The site on this PEGA domain-containing protein mixes nonpolar and charged chemistry. A tryptophan, a proline and valines lie among lysines, arginines and an aspartate, so a binder has to cover hydrophobic surface while leaving the charges either paired or in water. The binder here is a 70-residue minibinder.

Target sequence: MNKKNYFYVILLIGSIFLNGCRTMQLYTGDRLPREEVAIIKTNMESWFRNTWISEIDGKPVGIMNTKVEVLPGAHTLRIKVKDSEFAQPVYVGVDTISFEAEAGHIYRVDGKVKRVEAVTWVIDEETNAPVTRGRKMQLEDSK

Starting binder sequence: MEKEDTYIYEKNGDKYTLYVWDNGDDDDDNRYFVLITKNRKGGPVDYDDDVDYYFSSEEELEKLEKKLKQ

Predicted structure:
């Protein structure tokens, strides 16, 4: 590989990082101003979190979609949970949670894993307050 | 869920917010869901993990609230 090819690879990687806001638009039409939509963080890029969102309103969220813009109003999240504190055994769970999103706000799913059960809730990052009650789920051995 | 109540208290110089959700089911041992967040300036939300998430009665909630306000 010569220096010219290596240079283009570095440039390409760099431009990907500069455009690294992987924000999916979950509504049709032109992108709306930031203050007219809500953002849902999917936790797909978080190595230290045991919960992430696999679907929003029945639509799959890809591994590269770390933020999803949605219209204000009610949304339903499909949430996956794992016990990632240790390598073995891995326990997993799936649940759904619904909440009311406000324009200009950012939301995420938080939760706590205790042995083979988990509790999850939605946090509004603008207020640092939960906007749902906790949902308890049982985790199962992935094997 | 019918109600969300909030209380703010201080413990060891830190502010905490207690959130309570009541599902209204007298027969449910998990009638009340409780979440306690530790308020931080500009940082991620932190939680008080020493407290159970579920309670069955208002009497148990009052005990928790009194314990937290010490």
């Amino acid at each position: 590989m010569n220096k010219k090819n290596y240079f283009y690879v570095i440039l390409l990687i760099g431009s990907i990082f500069l455009n690294g806001c992987r924000t999916m638009q979950l509504y049709t039409g032109d992108r709306l101003p930031r203050e007219e939509v809500a953002i849902i963080k999917t936790n797909m890029e978080s190595w230290f979190r045991n919960t992430w969102i696999s679907e929003i309103d029945g639509k799959p969220v890809g591994i590269m979609n770390t933020k999803v813009e949605v219209l204000p109003g009610a949304h339903t999240l499909r949430i996956k949970v794992k016990d990632s504190e240790f390598a073995q055994p891995v326990y997993v769970g799936v649940d759904t949670i619904s909440f009311e999103a406000e324009a200009g706000h950012i939301y995420r799913v938080d939760g706590k894993v205790k042995r083979v059960e988990a509790v999850t809730w939605v946090i509004d990052e603008e207020t640092n307050a939960p906007v749902t009650r906790g949902r308890k789920m049982q985790l199962e051995d992935s094997k | 869920m019918e109600k969300e109540d909030t209380y703010i208290y201080e413990k060891n110089g830190d502010k905490y917010t207690l959130y309570v959700w009541d599902n209204g089911d007298d027969d449910d041992d998990n009638r009340y869901f409780v979440l306690i967040t530790k308020n931080r300036k500009g940082g991620p939300v932190d939680y008080d993990d020493d407290v159970d998430y579920y309670f069955s009665s208002e009497e148990e909630l009052e005990k928790l609230e009194k314990k937290l306000k010490q």

All structures and binding effects described here come from computation, not experiment. Each design is made from, and compared with, the best one so far, called the template.

## Design 1: Y19S

Y19S is predicted to underperform the template. Binder Tyr19, on strand 2, rests against target Ala129 and Pro130. The variant cannot be placed reliably, but serine is probably too small and polar to cover this patch.

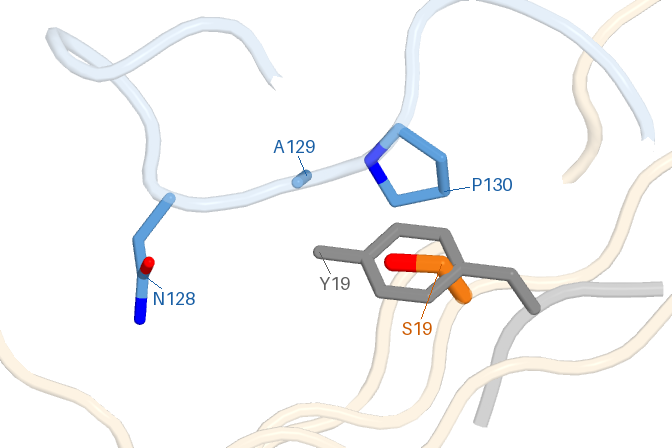
Y19S, with the old side chain in gray, the new one in orange, and target Asn128, Ala129 and Pro130 in blue. Dashes in these pictures mark polar contacts in a single prediction; the discussion ignores those that don't recur across predictions.

## Design 2: V45Y/Y47P

For V45Y/Y47P, predicted binding decreases. In a binder loop, Val45 touches target Asn128, while Tyr47 packs against and hydrogen-bonds to target Asp110 and Trp121. Proline cannot make those side-chain bonds, a possible cost, but the new pose is uncertain and neither edit is isolated.

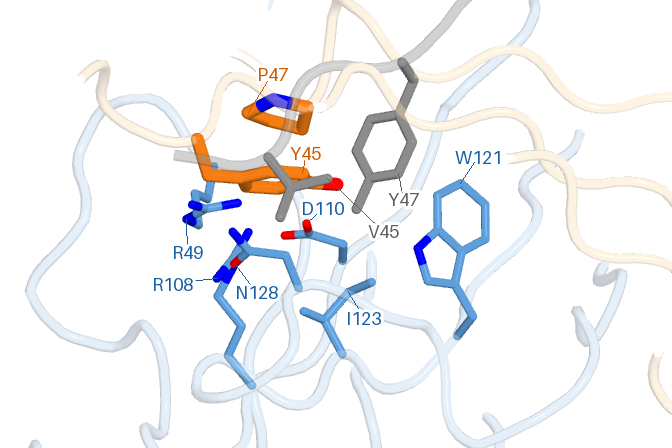
V45Y/Y47P laid onto the template's pose, near target Asp110, Trp121 and Asn128.

## Design 3: L35Y/Y53V

L35Y/Y53V shifts modelled binding unfavorably. Binder Leu35, on strand 3, contacts target Trp121 and Pro130, and Tyr53, on strand 4, contacts target Lys112 and Trp121. Without a dependable pose, crowding at position 35 and lost coverage at 53 are both plausible.

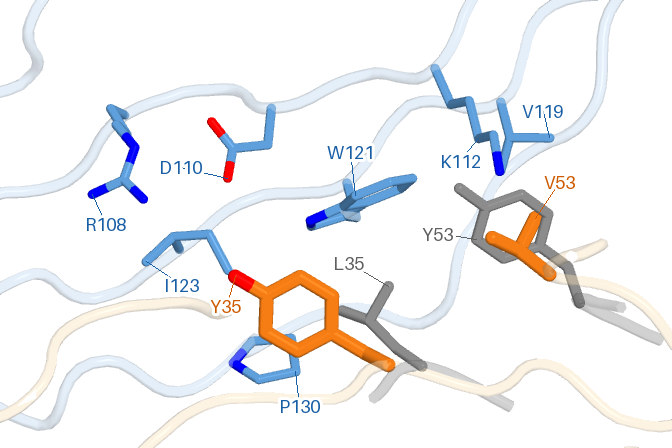
L35Y/Y53V with target Lys112, Trp121 and Pro130.

## Design 4: L35V

L35V is expected to fall short of the template. Valine keeps the hydrophobic character but is shorter. Its placement is unresolved, though the result suggests that leucine's reach toward target Trp121 and Pro130 matters.

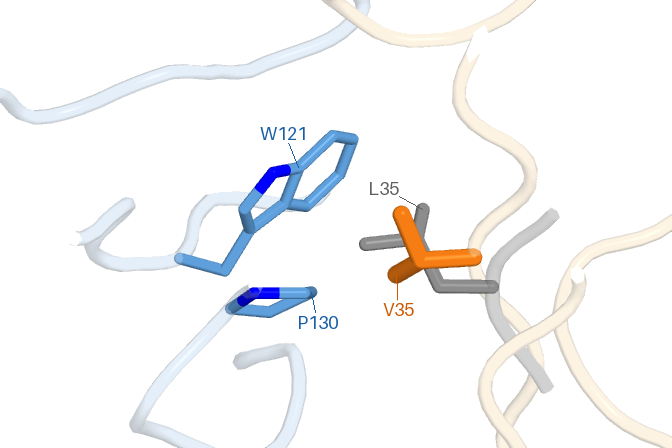
L35V with target Trp121 and Pro130.

## Design 5: Y19V

Y19V brings a decrease in computed binding, with no trustworthy pose. Since valine, like serine, does worse than tyrosine, a broad ring may suit target Ala129 and Pro130 better than a small side chain of either polarity.

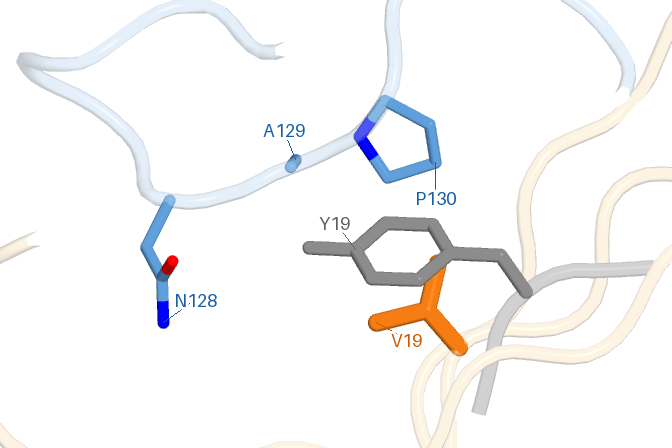
Y19V with target Asn128, Ala129 and Pro130.

## Design 6: Y19I/F33M

Y19I/F33M moves predicted binding in an unfavorable direction. The binder gives up both Tyr19 and Phe33, the strand 3 ring against target Val119, Arg133 and Gly134. Losing flat packing surfaces may be responsible, but the new contacts are unclear and the effects cannot be separated.

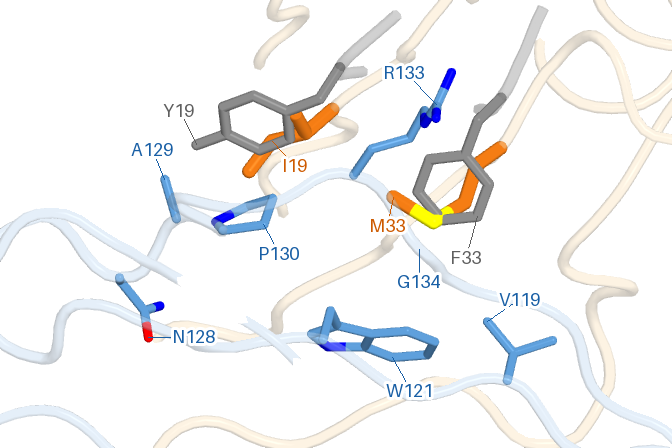
Y19I/F33M with target Val119, Ala129, Pro130, Arg133 and Gly134.

## Design 7: W21F/Y47D

W21F/Y47D is predicted to underperform the template by a wide margin. Binder Trp21, on strand 2, lies against target Thr132 and Arg133, and phenylalanine offers a smaller ring. Aspartate at 47 removes tyrosine's contacts and could repel target Asp110, although no reliable structure supports this inference.

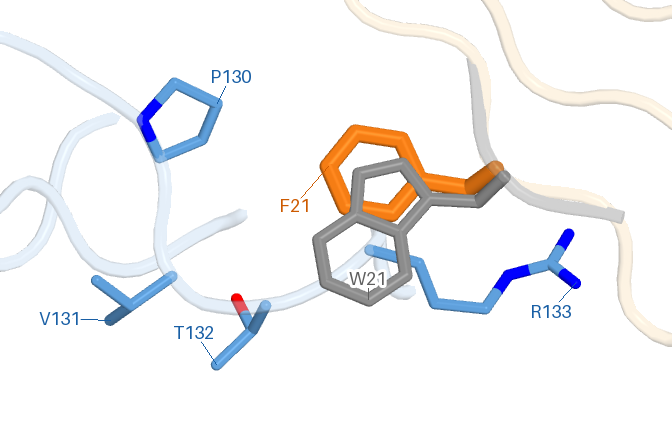
W21F laid onto the template's pose, near target Pro130, Thr132 and Arg133.

## Design 8: L35R

For L35R, modelled binding decreases sharply. The pose is uncertain, but a charged group is probably costly to bury against target Trp121 and Pro130, where leucine supplies a nonpolar surface.

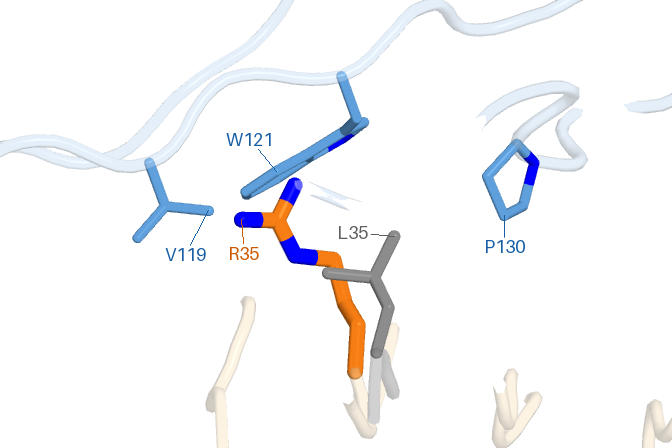
L35R laid onto the template's pose, near target Val119, Trp121 and Pro130.

## Design 9: W21F/R31D/Y54F

W21F/R31D/Y54F leaves predicted binding about where it was. Binder Phe21 retains target Thr132 and Arg133 and adds Pro130, while Phe54, on strand 4, retains Lys136 and adds Val119. Loop residue 31 loses its marginal contact with target Arg133, which forms a salt bridge with binder Asp26. The smaller rings appear tolerated, suggesting that Y47D is the main liability in design 7. The starting binder remains the template.

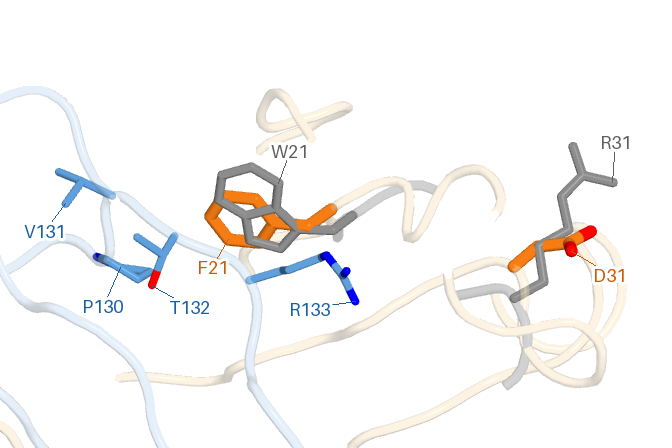
W21F/R31D with target Pro130, Thr132 and Arg133.

## Design 10: N30S/F33N

N30S/F33N is computed to do worse than the template. Binder loop residue Asn30 only grazes target Arg133 and Lys136, whereas Phe33 packs directly on the target. Replacing that ring with a small amide is the likelier cause, but the edits are paired and the variant's placement is doubtful.

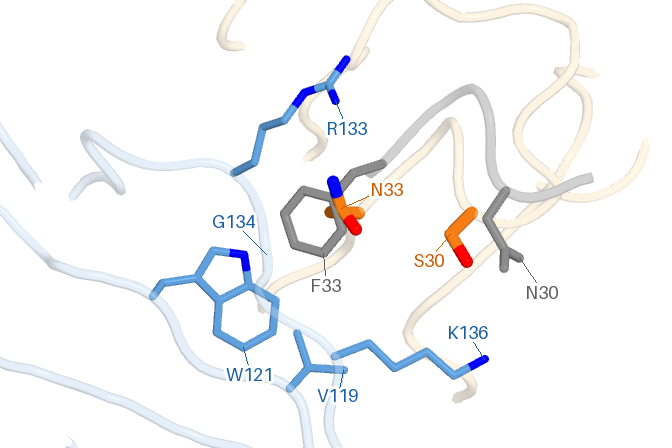
N30S/F33N with target Val119, Arg133, Gly134 and Lys136.

## Design 11: D52Y

D52Y gives an increase in predicted binding. Binder Asp52, on strand 4, has no stable target contact, whereas tyrosine packs against target Lys112, Val119 and Trp121. The ring plausibly covers a patch formed by the two hydrophobic residues and the lysine's hydrocarbon stem.

The pose also shifts. Binder Asn30 gains a hydrogen bond to target Lys136, Phe33 reaches Trp121, and Tyr47 meets Arg108. Binder Asp49 loses its salt bridge to Lys112, and Tyr53 leaves Trp121. This design becomes the template.

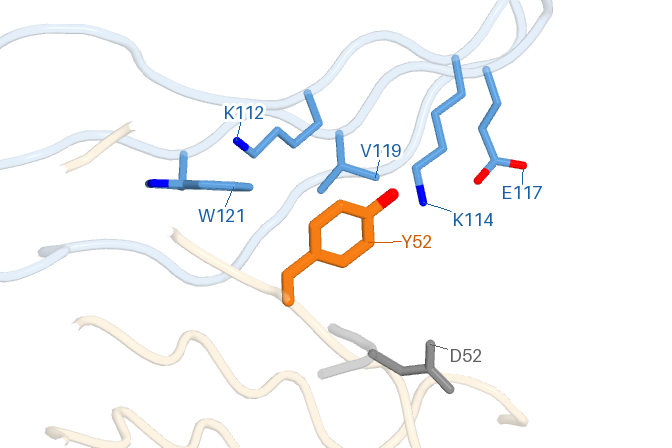
D52Y, with the old binder laid onto the new pose, near target Lys112, Val119 and Trp121.

## Design 12: E4K/W21F/V45Y

E4K/W21F/V45Y shifts modelled binding favorably. Binder Phe21 keeps tryptophan's contacts with target Val131, Thr132 and Arg133 and adds Pro130. On strand 1, Lys4 brushes target Pro130 and Val131, where glutamate had no lasting contact. Binder Tyr45 loses valine's light touch on target Asn128, and Tyr47 leaves Ile123 and Asn128. A better fit around Pro130 may explain the gain, though no single edit can be credited. All three are carried forward.

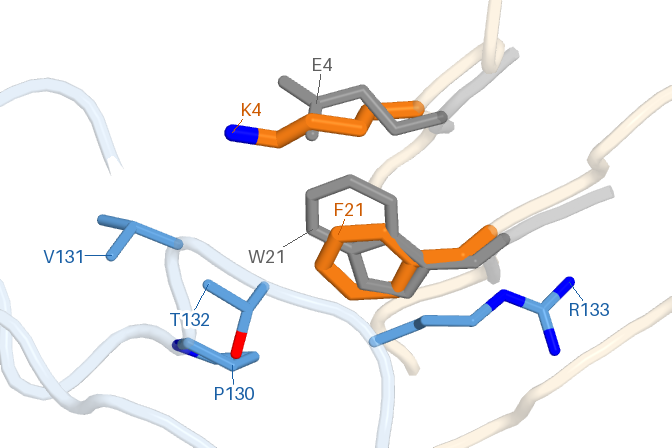
E4K/W21F with target Pro130, Val131, Thr132 and Arg133.

## Design 13: N23Q/D27Q/Y54L

N23Q/D27Q/Y54L is predicted to fall far below the template. Of the two binder loop residues, Asn23 packs against target Arg133 and Asp27 has no consistent partner. Binder Tyr54 contacts target Val119 and Lys136 and hydrogen-bonds to the Gly134 backbone. Lacking a credible pose, this design alone cannot show which change matters.

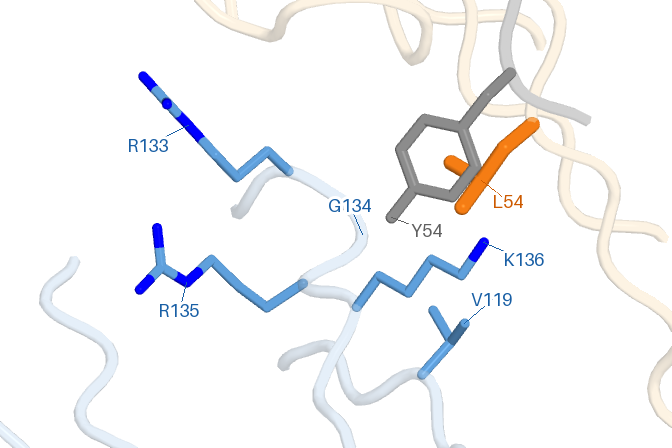
Y54L within the triple edit, near target Val119, Gly134 and Lys136.

## Design 14: Y54L

For Y54L alone, computed binding is essentially unchanged. Leucine keeps the contact with target Lys136 but gives up Val119 and the bond to Gly134, and binder Asn30 loses its bond to Lys136. These interactions seem dispensable here. The template keeps Tyr54.

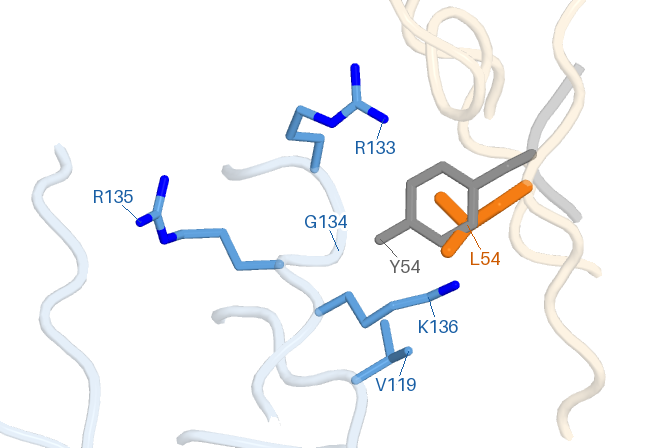
Y54L with target Val119, Gly134 and Lys136.

## Design 15: N23Q

N23Q causes a large unfavorable shift in predicted binding. Glutamine still touches target Arg133, but the backbone hydrogen bonds from binder Asn30 and Arg31 to that arginine disappear. Binder Phe21 also loses target Val131, while Tyr47 gains Asp110. One extra methylene apparently disturbs the loop's fit around Arg133, which could also account for design 13.

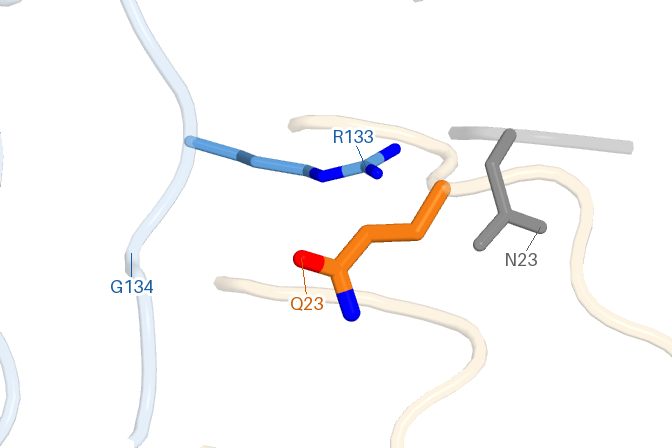
N23Q with target Arg133 and Gly134.

## Design 16: L35N/Y47M/Y54F

L35N/Y47M/Y54F is expected to underperform the template severely, and its pose is undetermined. Binder Tyr47 now only skims target Arg108, Asp110 and Lys112, and position 54 has tolerated losing its hydroxyl. Suspicion therefore falls on L35N, which swaps a polar amide for the leucine against target Trp121 and Pro130, although it is not tested alone.

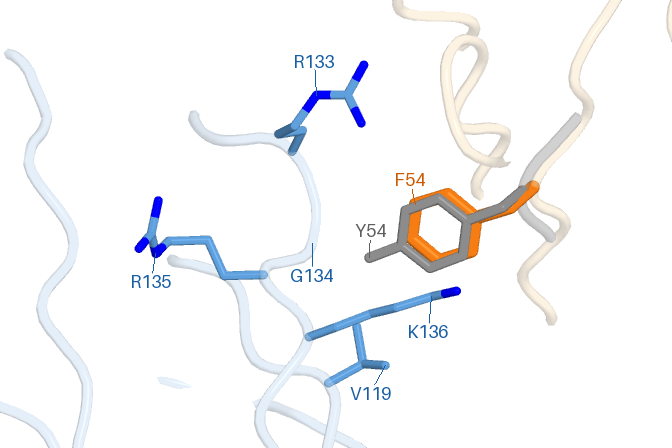
Y54F laid onto the template's pose, near target Val119, Gly134 and Lys136.

## Design 17: N30D/Y47P

With N30D/Y47P, predicted binding increases. Binder Asp30 keeps the backbone bond to target Arg133 and turns the hydrogen bond with Lys136 into a salt bridge. Pro47 trades tyrosine's glancing contacts for a backbone hydrogen bond with target Lys112, and binder Tyr45 settles against Asn128. Charge pairing and a stiffer loop may both contribute. Tyr45 and Pro47 also occur in design 2, but there proline displaces a well-engaged tyrosine, which may explain the contrast. Both new edits are kept.

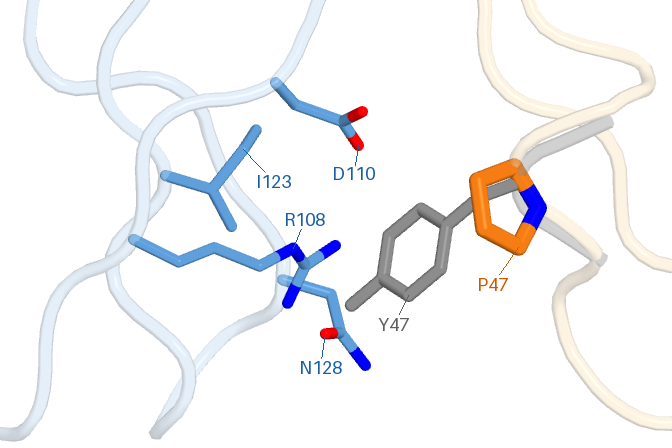
Y47P with target Arg108, Asp110, Ile123 and Asn128.

## The final design

Design 17 is the best overall, carrying E4K/W21F/N30D/V45Y/Y47P/D52Y. It is predicted to bind far better than the starting binder, and its interface is modelled with confidence.

Final binder sequence: MEKKDTYIYEKNGDKYTLYVFDNGDDDDDDRYFVLITKNRKGGPYDPDDDVYYYFSSEEELEKLEKKLKQ

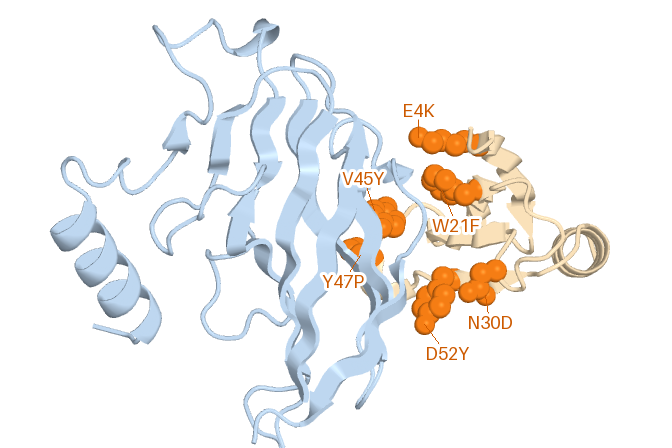
The final complex, with the target in pale blue, the binder in pale orange and the side chains that differ from the start as orange spheres.

## What the target asks of a binder

The predictions favor a hydrophobic, largely aromatic face on the binder's strands: Tyr19 over target Ala129 and Pro130, Phe21 along Pro130 to Arg133, Phe33 against Trp121, Arg133 and Gly134, and Leu35 against Trp121 and Pro130. Binder Tyr52, the only gain isolated by a single edit, extends this face over target Lys112, Val119 and Trp121.

In the binder's loops, they favor asparagine at 23, backbone bonds from positions 30 and 31 to target Arg133, and Asp30 facing target Lys136 in combination with Pro47. That proline is favored only in the later template, after the pose has shifted. Position 54 is more permissive, accepting leucine as well as tyrosine.

The predictions argue against small side chains at binder position 19, shorter or charged ones at 35, and lengthening Asn23 to glutamine. Less directly, the combined edits caution against removing the ring at 33, placing a polar residue at 35, or introducing aspartate at 47 near target Asp110.